# Side-chain swaps in a nanobody against a sigma factor domain protein

The target is an RNA polymerase sigma factor 70 region 4 type 2 domain-containing protein from Planctomycetota.

Target sequence: MSSTRAEVFEQVRARYIGLLTSVLWKLTGDRELFTEAMQYALLGIWQHLGKLNGEKASAYIYRIALSANSKAWRNRIGRDGQLTGHAGFEKSLNEQFDREELTMIVRREISQLPDKQAKAVVMRYLEQQDYQAIAGKLSCSEAGVRSHVSKALAKLKNKLEALALQEL

Starting nanobody, numbered sequentially along the chain: QVQLVESGGGLVRTGGSLRLSCAASGSISGLSVFKWYRQAPGLQREWIATIYSNGRTSYASSVEGRFTGSRENEETVYLYLNNLEPEDTAVYYCEVIDLITFRSYWGQGTQVTVSS

Backbone model:
Amino acid sequence: MSSTRAEVFEQVRARYIGLLTSVLWKLTGDRELFTEAMQYALLGIWQHLGKLNGEKASAYIYRIALSANSKAWRNRIGRDGQLTGHAGFEKSLNEQFDREELTMIVRREISQLPDKQAKAVVMRYLEQQDYQAIAGKLSCSEAGVRSHVSKALAKLKNKLEALALQEL
Amino acid sequence: QVQLVESGGGLVRTGGSLRLSCAASGSISGLSVFKWYRQAPGLQREWIATIYSNGRTSYASSVEGRFTGSRENEETVYLYLNNLEPEDTAVYYCEVIDLITFRSYWGQGTQVTVSS
Repeated sequence: MSSTRAEVFEQVRARYIGLLTSVLWKLTGDRELFTEAMQYALLGIWQHLGKLNGEKASAYIYRIALSANSKAWRNRIGRDGQLTGHAGFEKSLNEQFDREELTMIVRREISQLPDKQAKAVVMRYLEQQDYQAIAGKLSCSEAGVRSHVSKALAKLKNKLEALALQEL
Repeated sequence: QVQLVESGGGLVRTGGSLRLSCAASGSISGLSVFKWYRQAPGLQREWIATIYSNGRTSYASSVEGRFTGSRENEETVYLYLNNLEPEDTAVYYCEVIDLITFRSYWGQGTQVTVSS
């Protein structure tokens, strides 16, 4: 072994920074959340370097990114409960959610999905991969990927309905 | 990327009916909201209908009771225009908002002309 841990970390970071940036920006949607999630993801890479040198490293990077996004969103939700009149859970029956509120709700719910469901929906729709490619990356069948996507979409639809959106 | 195509417009007499369609080409998630708008010459674009991901609908007061929206599937919606009047003459536009990707896409419009 000739490389230091810091040198290995920089190699992994450089290899995956493009993927992390793309995924985290799509999942967070603002600069503060993105910056916080990226910091958590880089720490996750450091903590799991030994798992990031094999053929499944890309799948593990997705796990790190989703975990980092979830942590950033948990912190945001705590702060927003203290700051705005936009209720995260319930709105007046006579008010419609605007587009930004719907987007925030959906991003929040993606951050709370089970790991394989979150990976599948991100790869399918945010990264526009076909089911065969996703199956290879997640080491499951195409039918398994379709099932994860279907379950994820059902949970997202149910959440929007449960928030009493005026036209749902 | 996603392209929307509106169709079904045309010339129709007062009291007539048309069915407009809006079809997305490309990958749209099952979590999307479609909206219909219209723009008459010299006027601002006016929202007229929303078709939510679960198929529920809402309408502007100017068209409620005469226009009906429906969702065929994740990629295609319709707008049924009934009891058309000359003031309904406009270019009709469709927008889709994909709630997974957070992107909005617009069609190019379809002309509806209602003659006296």

All structures and binding changes described here are computed predictions, not measurements.

## Round 1: I100L

I100L, in CDR3, is predicted to boost binding greatly. The isoleucine lies against target V121, Y125, L126 and L153, of which leucine keeps only Y125 and L153. Elsewhere, binder V33 meets target L102, binder L99 reaches target T103, and binder K35 hydrogen-bonds to the backbone of target F97. Both side chains are hydrophobic and equal in size, so leucine's different branching may let the whole nanobody settle better. This variant becomes the current lead.

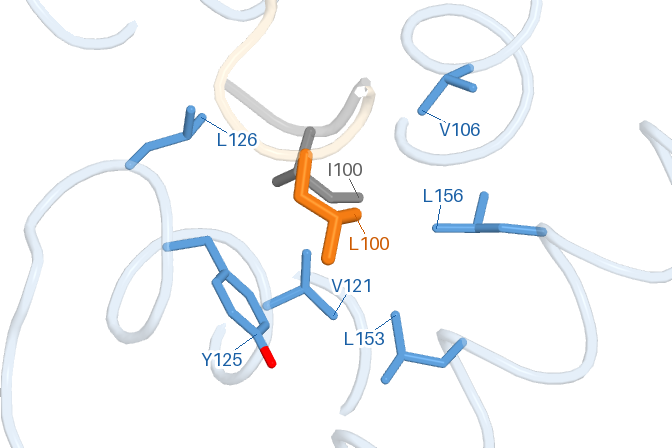
I100L among target V121, Y125, L126 and L153, with the old side chain in gray, the new one in orange and target residues in blue. Each close-up shows one of several predicted models, with close polar atoms joined by dashes; the description keeps to bonds found in a majority of the models.

## Round 2: T101R

The neighboring CDR3 swap, T101R, is predicted to be helpful. In the current lead, threonine only grazes target Y125 and L126, whereas arginine rests against Y125, plausibly because its long, positively charged side chain suits an aromatic ring. Binder W47 also gains contact with target N94 and E95, and binder N54 forms a hydrogen bond to target E161. The current lead now carries I100L+T101R.

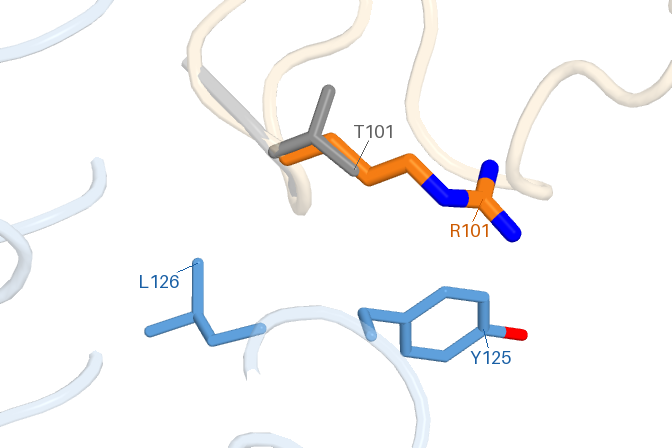
T101R beside target Y125 and L126.

## Round 3: R56M+L99Q

Together, R56M in CDR2 and L99Q in CDR3 are predicted to diminish binding sharply. Binder R56 normally touches target L165, and binder L99 covers target L102, T103 and V106. The variant cannot be placed reliably on the target. A polar amide may be a poor match for that largely hydrophobic stretch of helix, but the loss of the arginine could also matter. Neither swap is kept.

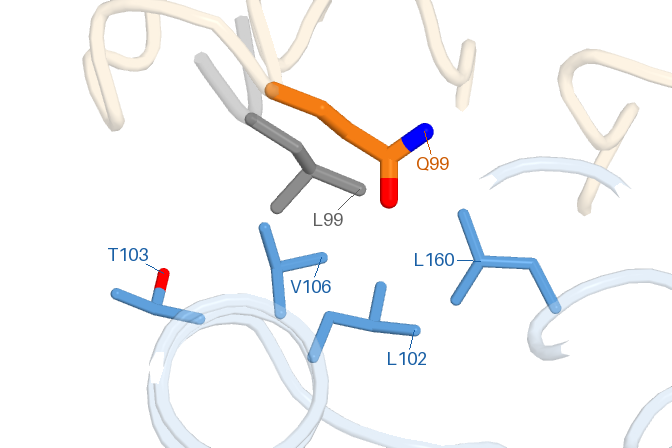
L99Q overlaid on the earlier design's pose, with target L102, T103, V106 and L160.

## Round 4: V33L

V33L in CDR1 is predicted to be harmful. Valine and leucine both contact target L102, so the extra carbon finds no new partner, while binder W47 loses target E95. The larger residue may nudge the nanobody out of position, though the local contacts do not explain the result. V33 stays.

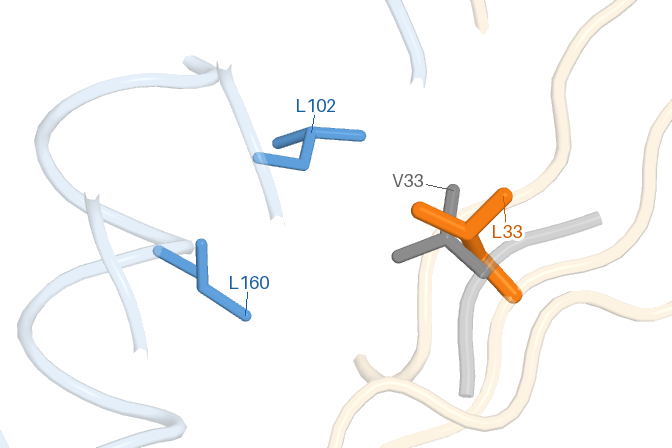
V33L near target L102 and L160.

## Round 5: L31N

Another CDR1 swap, L31N, is predicted to be very harmful. The leucine nestles among target V106, L156, K157 and L160, bridging two helical segments. With asparagine, no dependable binding arrangement emerges. Asparagine is roughly leucine's shape but polar, which suggests that this patch needs a hydrophobic partner. The current lead keeps L31.

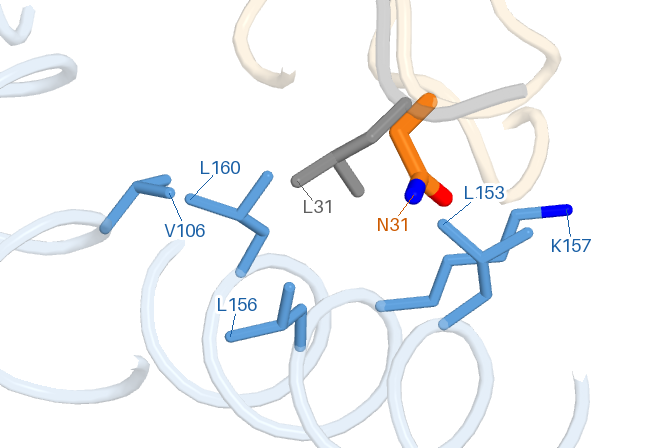
L31N superimposed on the earlier design's pose, among target V106, L156, K157 and L160.

## Round 6: L99R+F102V

The CDR3 pair L99R+F102V is predicted to diminish binding severely. In the current lead, binder L99 sits on target L102, T103 and V106, while binder F102 spans target K26, T103, V106, R107 and L126. The variant's position on the target is uncertain. Putting a charge on a nonpolar surface and shrinking a broad aromatic contact could each be costly, and their effects cannot be separated here. Both swaps are dropped.

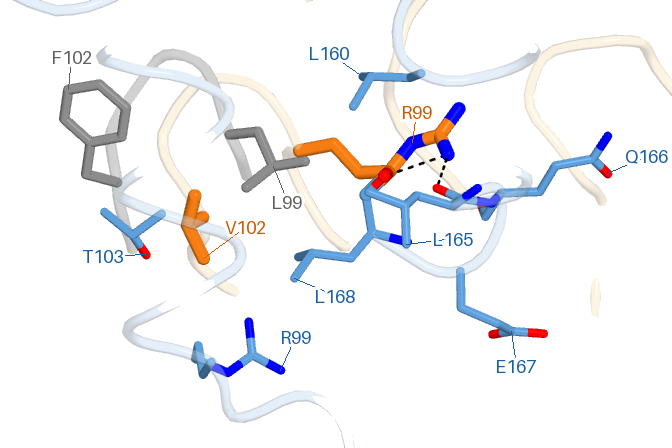
L99R+F102V shown with target R99, T103, L160 and L165 through L168.

## Round 7: Y52S

Y52S, in CDR2, is predicted to diminish binding. Tyrosine leans on target A164, whereas serine makes no lasting contact, probably because it is too short. Binder W47 and Y59 also lose their hold on target N94, and binder N54 no longer rests against target E161. The ring may therefore help position this side of the nanobody. Y52 is retained.

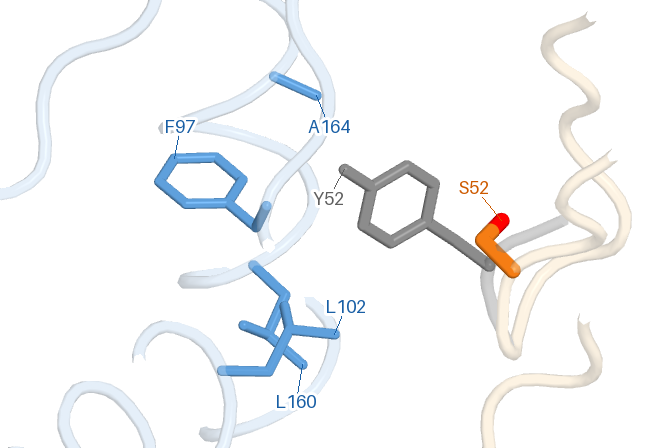
Y52S with target F97, L102, L160 and A164.

## Round 8: L31S

Back in CDR1, L31S is predicted to be strongly harmful. Leucine's fit against target V106, L156, K157 and L160 gives way to a complex with no trustworthy geometry. Serine and asparagine differ in size yet fare alike, strengthening the inference that binder position 31 needs nonpolar bulk. The current lead is unchanged.

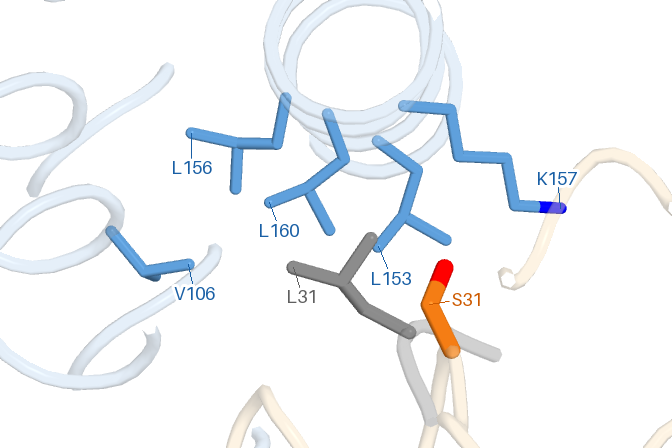
L31S placed on the earlier design's pose, beside target V106, L156, K157 and L160.

## Round 9: S53K+L100Y

Combining S53K in CDR2 with L100Y in CDR3 is predicted to diminish binding greatly. Binder S53 touches target K157 and binder L100 touches target Y125 and L153, but the variant has no well-defined placement to compare. The new lysine might repel target K157, or tyrosine might be too large for leucine's site. Neither explanation is isolated, and the pair is discarded.

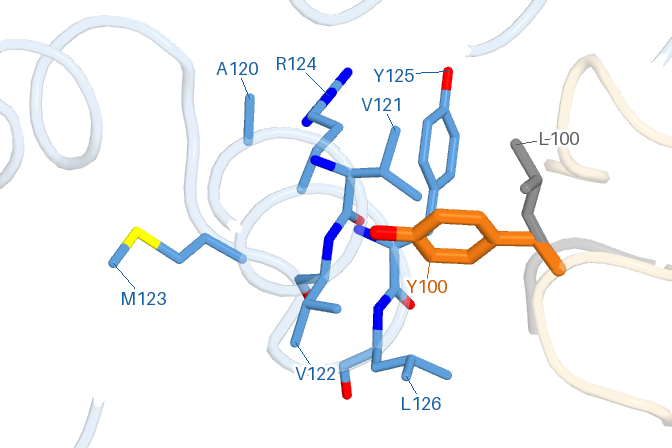
L100Y overlaid on the earlier design's pose, alongside target A120 through L126.

## Round 10: L100W

On its own, L100W in CDR3 is predicted to be very harmful. Tryptophan keeps leucine's partners, target Y125 and L153, and adds target I110, V121 and L156. However, binder W47 parts from target N94 and E95, and the backbone of binder Y59 loses its hydrogen bond to target N94. Accommodating the large ring may tilt the nanobody, so that richer local packing comes at the expense of the overall fit. L100 stays.

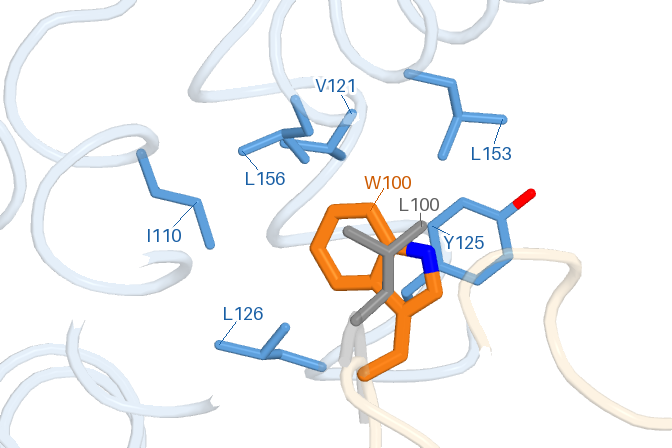
L100W among target I110, V121, Y125, L153 and L156.

## Round 11: R101V

The CDR3 swap R101V is predicted to diminish binding. Valine still contacts target Y125, as arginine does, but binder W47 loses target N94 and E95, and the backbone hydrogen bond from binder Y59 to target N94 disappears. Valine and the original threonine are both short, branched and uncharged, so arginine's reach or charge is a plausible advantage. The current lead keeps R101.

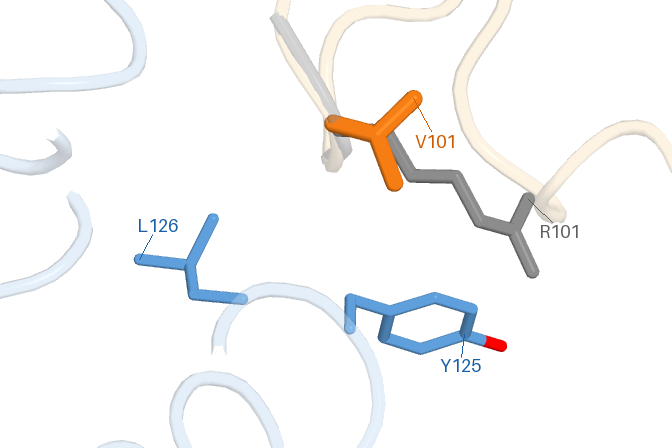
R101V next to target Y125 and L126.

## Round 12: Y52R

Y52R in CDR2 is predicted to be highly harmful. Arginine only brushes target A164, where tyrosine rests steadily. Binder W47 loses target E95, and binder Y59 and S61 lose target N94. Taken with Y52S, this suggests that length alone cannot replace the uncharged aromatic ring. The swap is not carried forward.

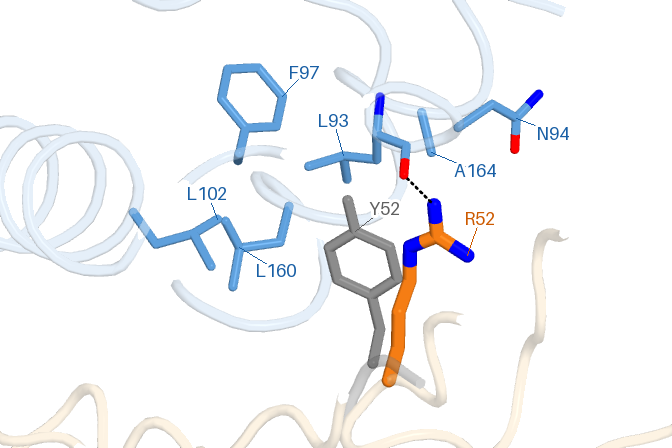
Y52R with target N94, F97, L102, L160 and A164.

## Round 13: S53Y

S53Y, also in CDR2, is predicted to be harmless, leaving binding about the same. Serine touches only target K157. Tyrosine keeps that contact, hydrogen-bonds to the same residue's backbone and extends to target L160, E161 and L165. Meanwhile, binder V33 loses target L102, and binder W47 loses target N94 and E95. The gains and losses may cancel, and S53 remains in the current lead.

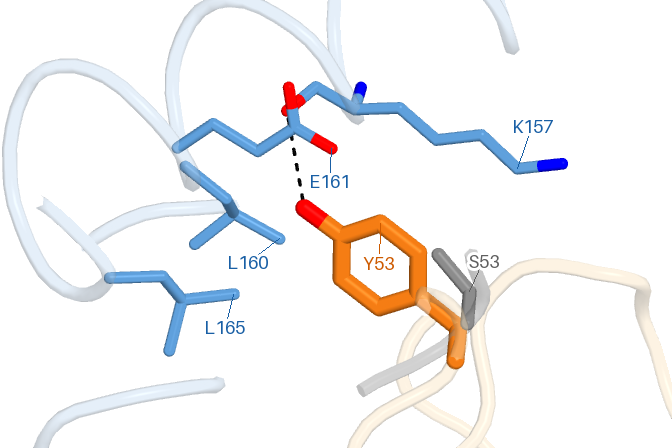
S53Y beside target K157, L160, E161 and L165.

## Round 14: I97L

Predicted binding is essentially unchanged by I97L in CDR3. Either side chain lies against target R99, and no contacts shift elsewhere. Branching appears to matter much less here than at binder position 100. The current lead retains I97.

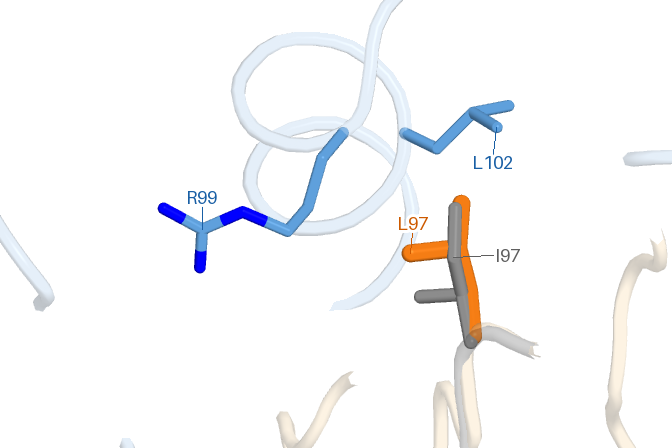
I97L near target R99 and L102.

## Round 15: K35Y+L99W

K35Y in CDR1 together with L99W in CDR3 is predicted to diminish binding steeply. Lysine hydrogen-bonds to target Q96 and the backbone of target F97, whereas tyrosine finds no stable partner. Tryptophan keeps target L102 and T103 but trades target V106 for R99 and L160.

Target R99 gains a hydrogen bond from binder Y37 and a salt bridge with binder E95. Against that, binder G30 loses its backbone hydrogen bond to target K157, and binder V33 and W47 lose target L102 and N94, respectively. Either swap could drive this rearrangement, and neither is kept.

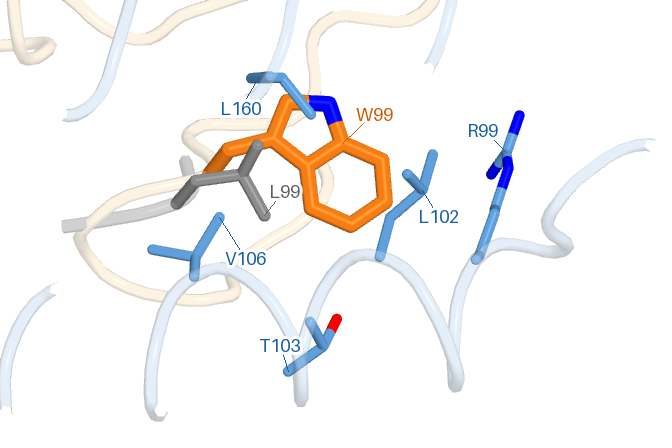
L99W among target R99, L102, T103, V106 and L160.

## Round 16: N54R+S58N

The CDR2 pair N54R+S58N is predicted to boost binding. Binder N54 contacts and hydrogen-bonds to target E161; its replacement, R54, lies along target K157 and hydrogen-bonds to target N158. Binder S58 has no consistent partner, but N58 hydrogen-bonds to target E167 and the backbone of target A164, and touches target L168.

Binder Y52 also gains a hydrogen bond to target E167, while binder V33 loses target L102 and binder W47 and Y59 lose target N94. The new polar network near the target's C-terminus seems to outweigh those losses, though neither swap can be credited alone. Both join the current lead.

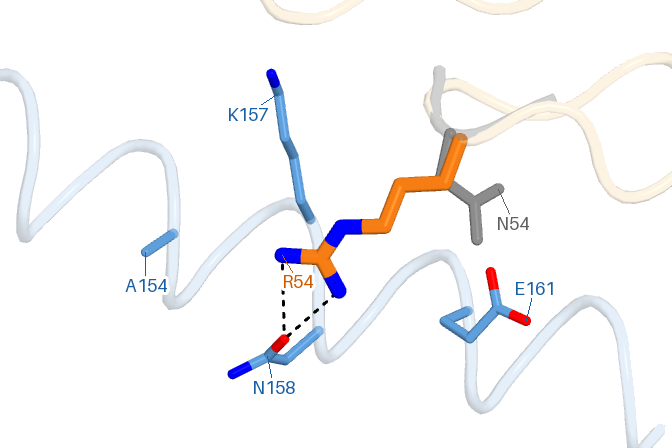
N54R beside target A154, K157, N158 and E161.

## The design with N54R+S58N+I100L+T101R

The best design overall carries N54R+S58N+I100L+T101R. Together these swaps are predicted to boost binding greatly over the starting nanobody, and the interface is modelled with confidence.

Final sequence: QVQLVESGGGLVRTGGSLRLSCAASGSISGLSVFKWYRQAPGLQREWIATIYSRGRTNYASSVEGRFTGSRENEETVYLYLNNLEPEDTAVYYCEVIDLLRFRSYWGQGTQVTVSS

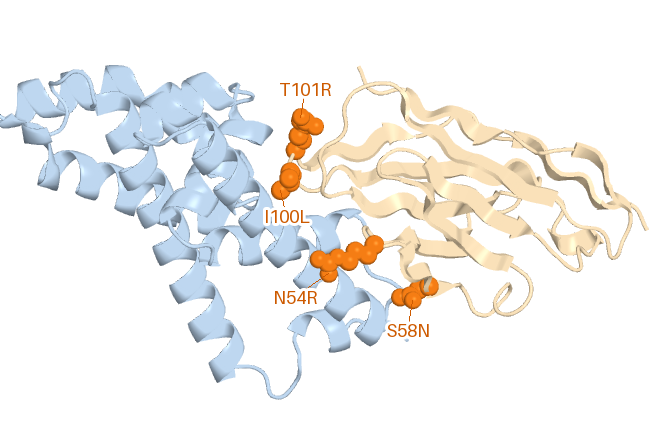
The whole final complex, with the target in pale blue, the binder in pale orange and the side chains that differ from the start as orange spheres.

## What this target wants from a binder

The predictions favor a hydrophobic center built from moderately sized side chains. Binder L31 fits among target V106, L156, K157 and L160, and binder L100 meets target Y125 and L153, where it outperforms both isoleucine and tryptophan. Binder L99 and F102 extend this surface around target T103. They look worth preserving, although they are changed only in paired swaps.

Beside that center, the predictions favor arginine at binder position 101 against target Y125, and tyrosine at binder position 52 against target A164. Hydrogen-bonding side chains suit the edges: binder R54 and N58, supported as a pair, engage target N158, A164 and E167, while binder K35 holds the target loop at Q96 and F97. There is some freedom at binder position 97, which accepts isoleucine or leucine, and at 53, which accepts serine or tyrosine.

In the binder, the predictions disfavor small polar residues at 31, leucine in place of V33, serine or arginine at 52, tryptophan at 100 and short branched residues at 101. Extra local contacts from a bulky ring do not ensure better predicted binding, so each swap is best judged by the fit of the whole interface.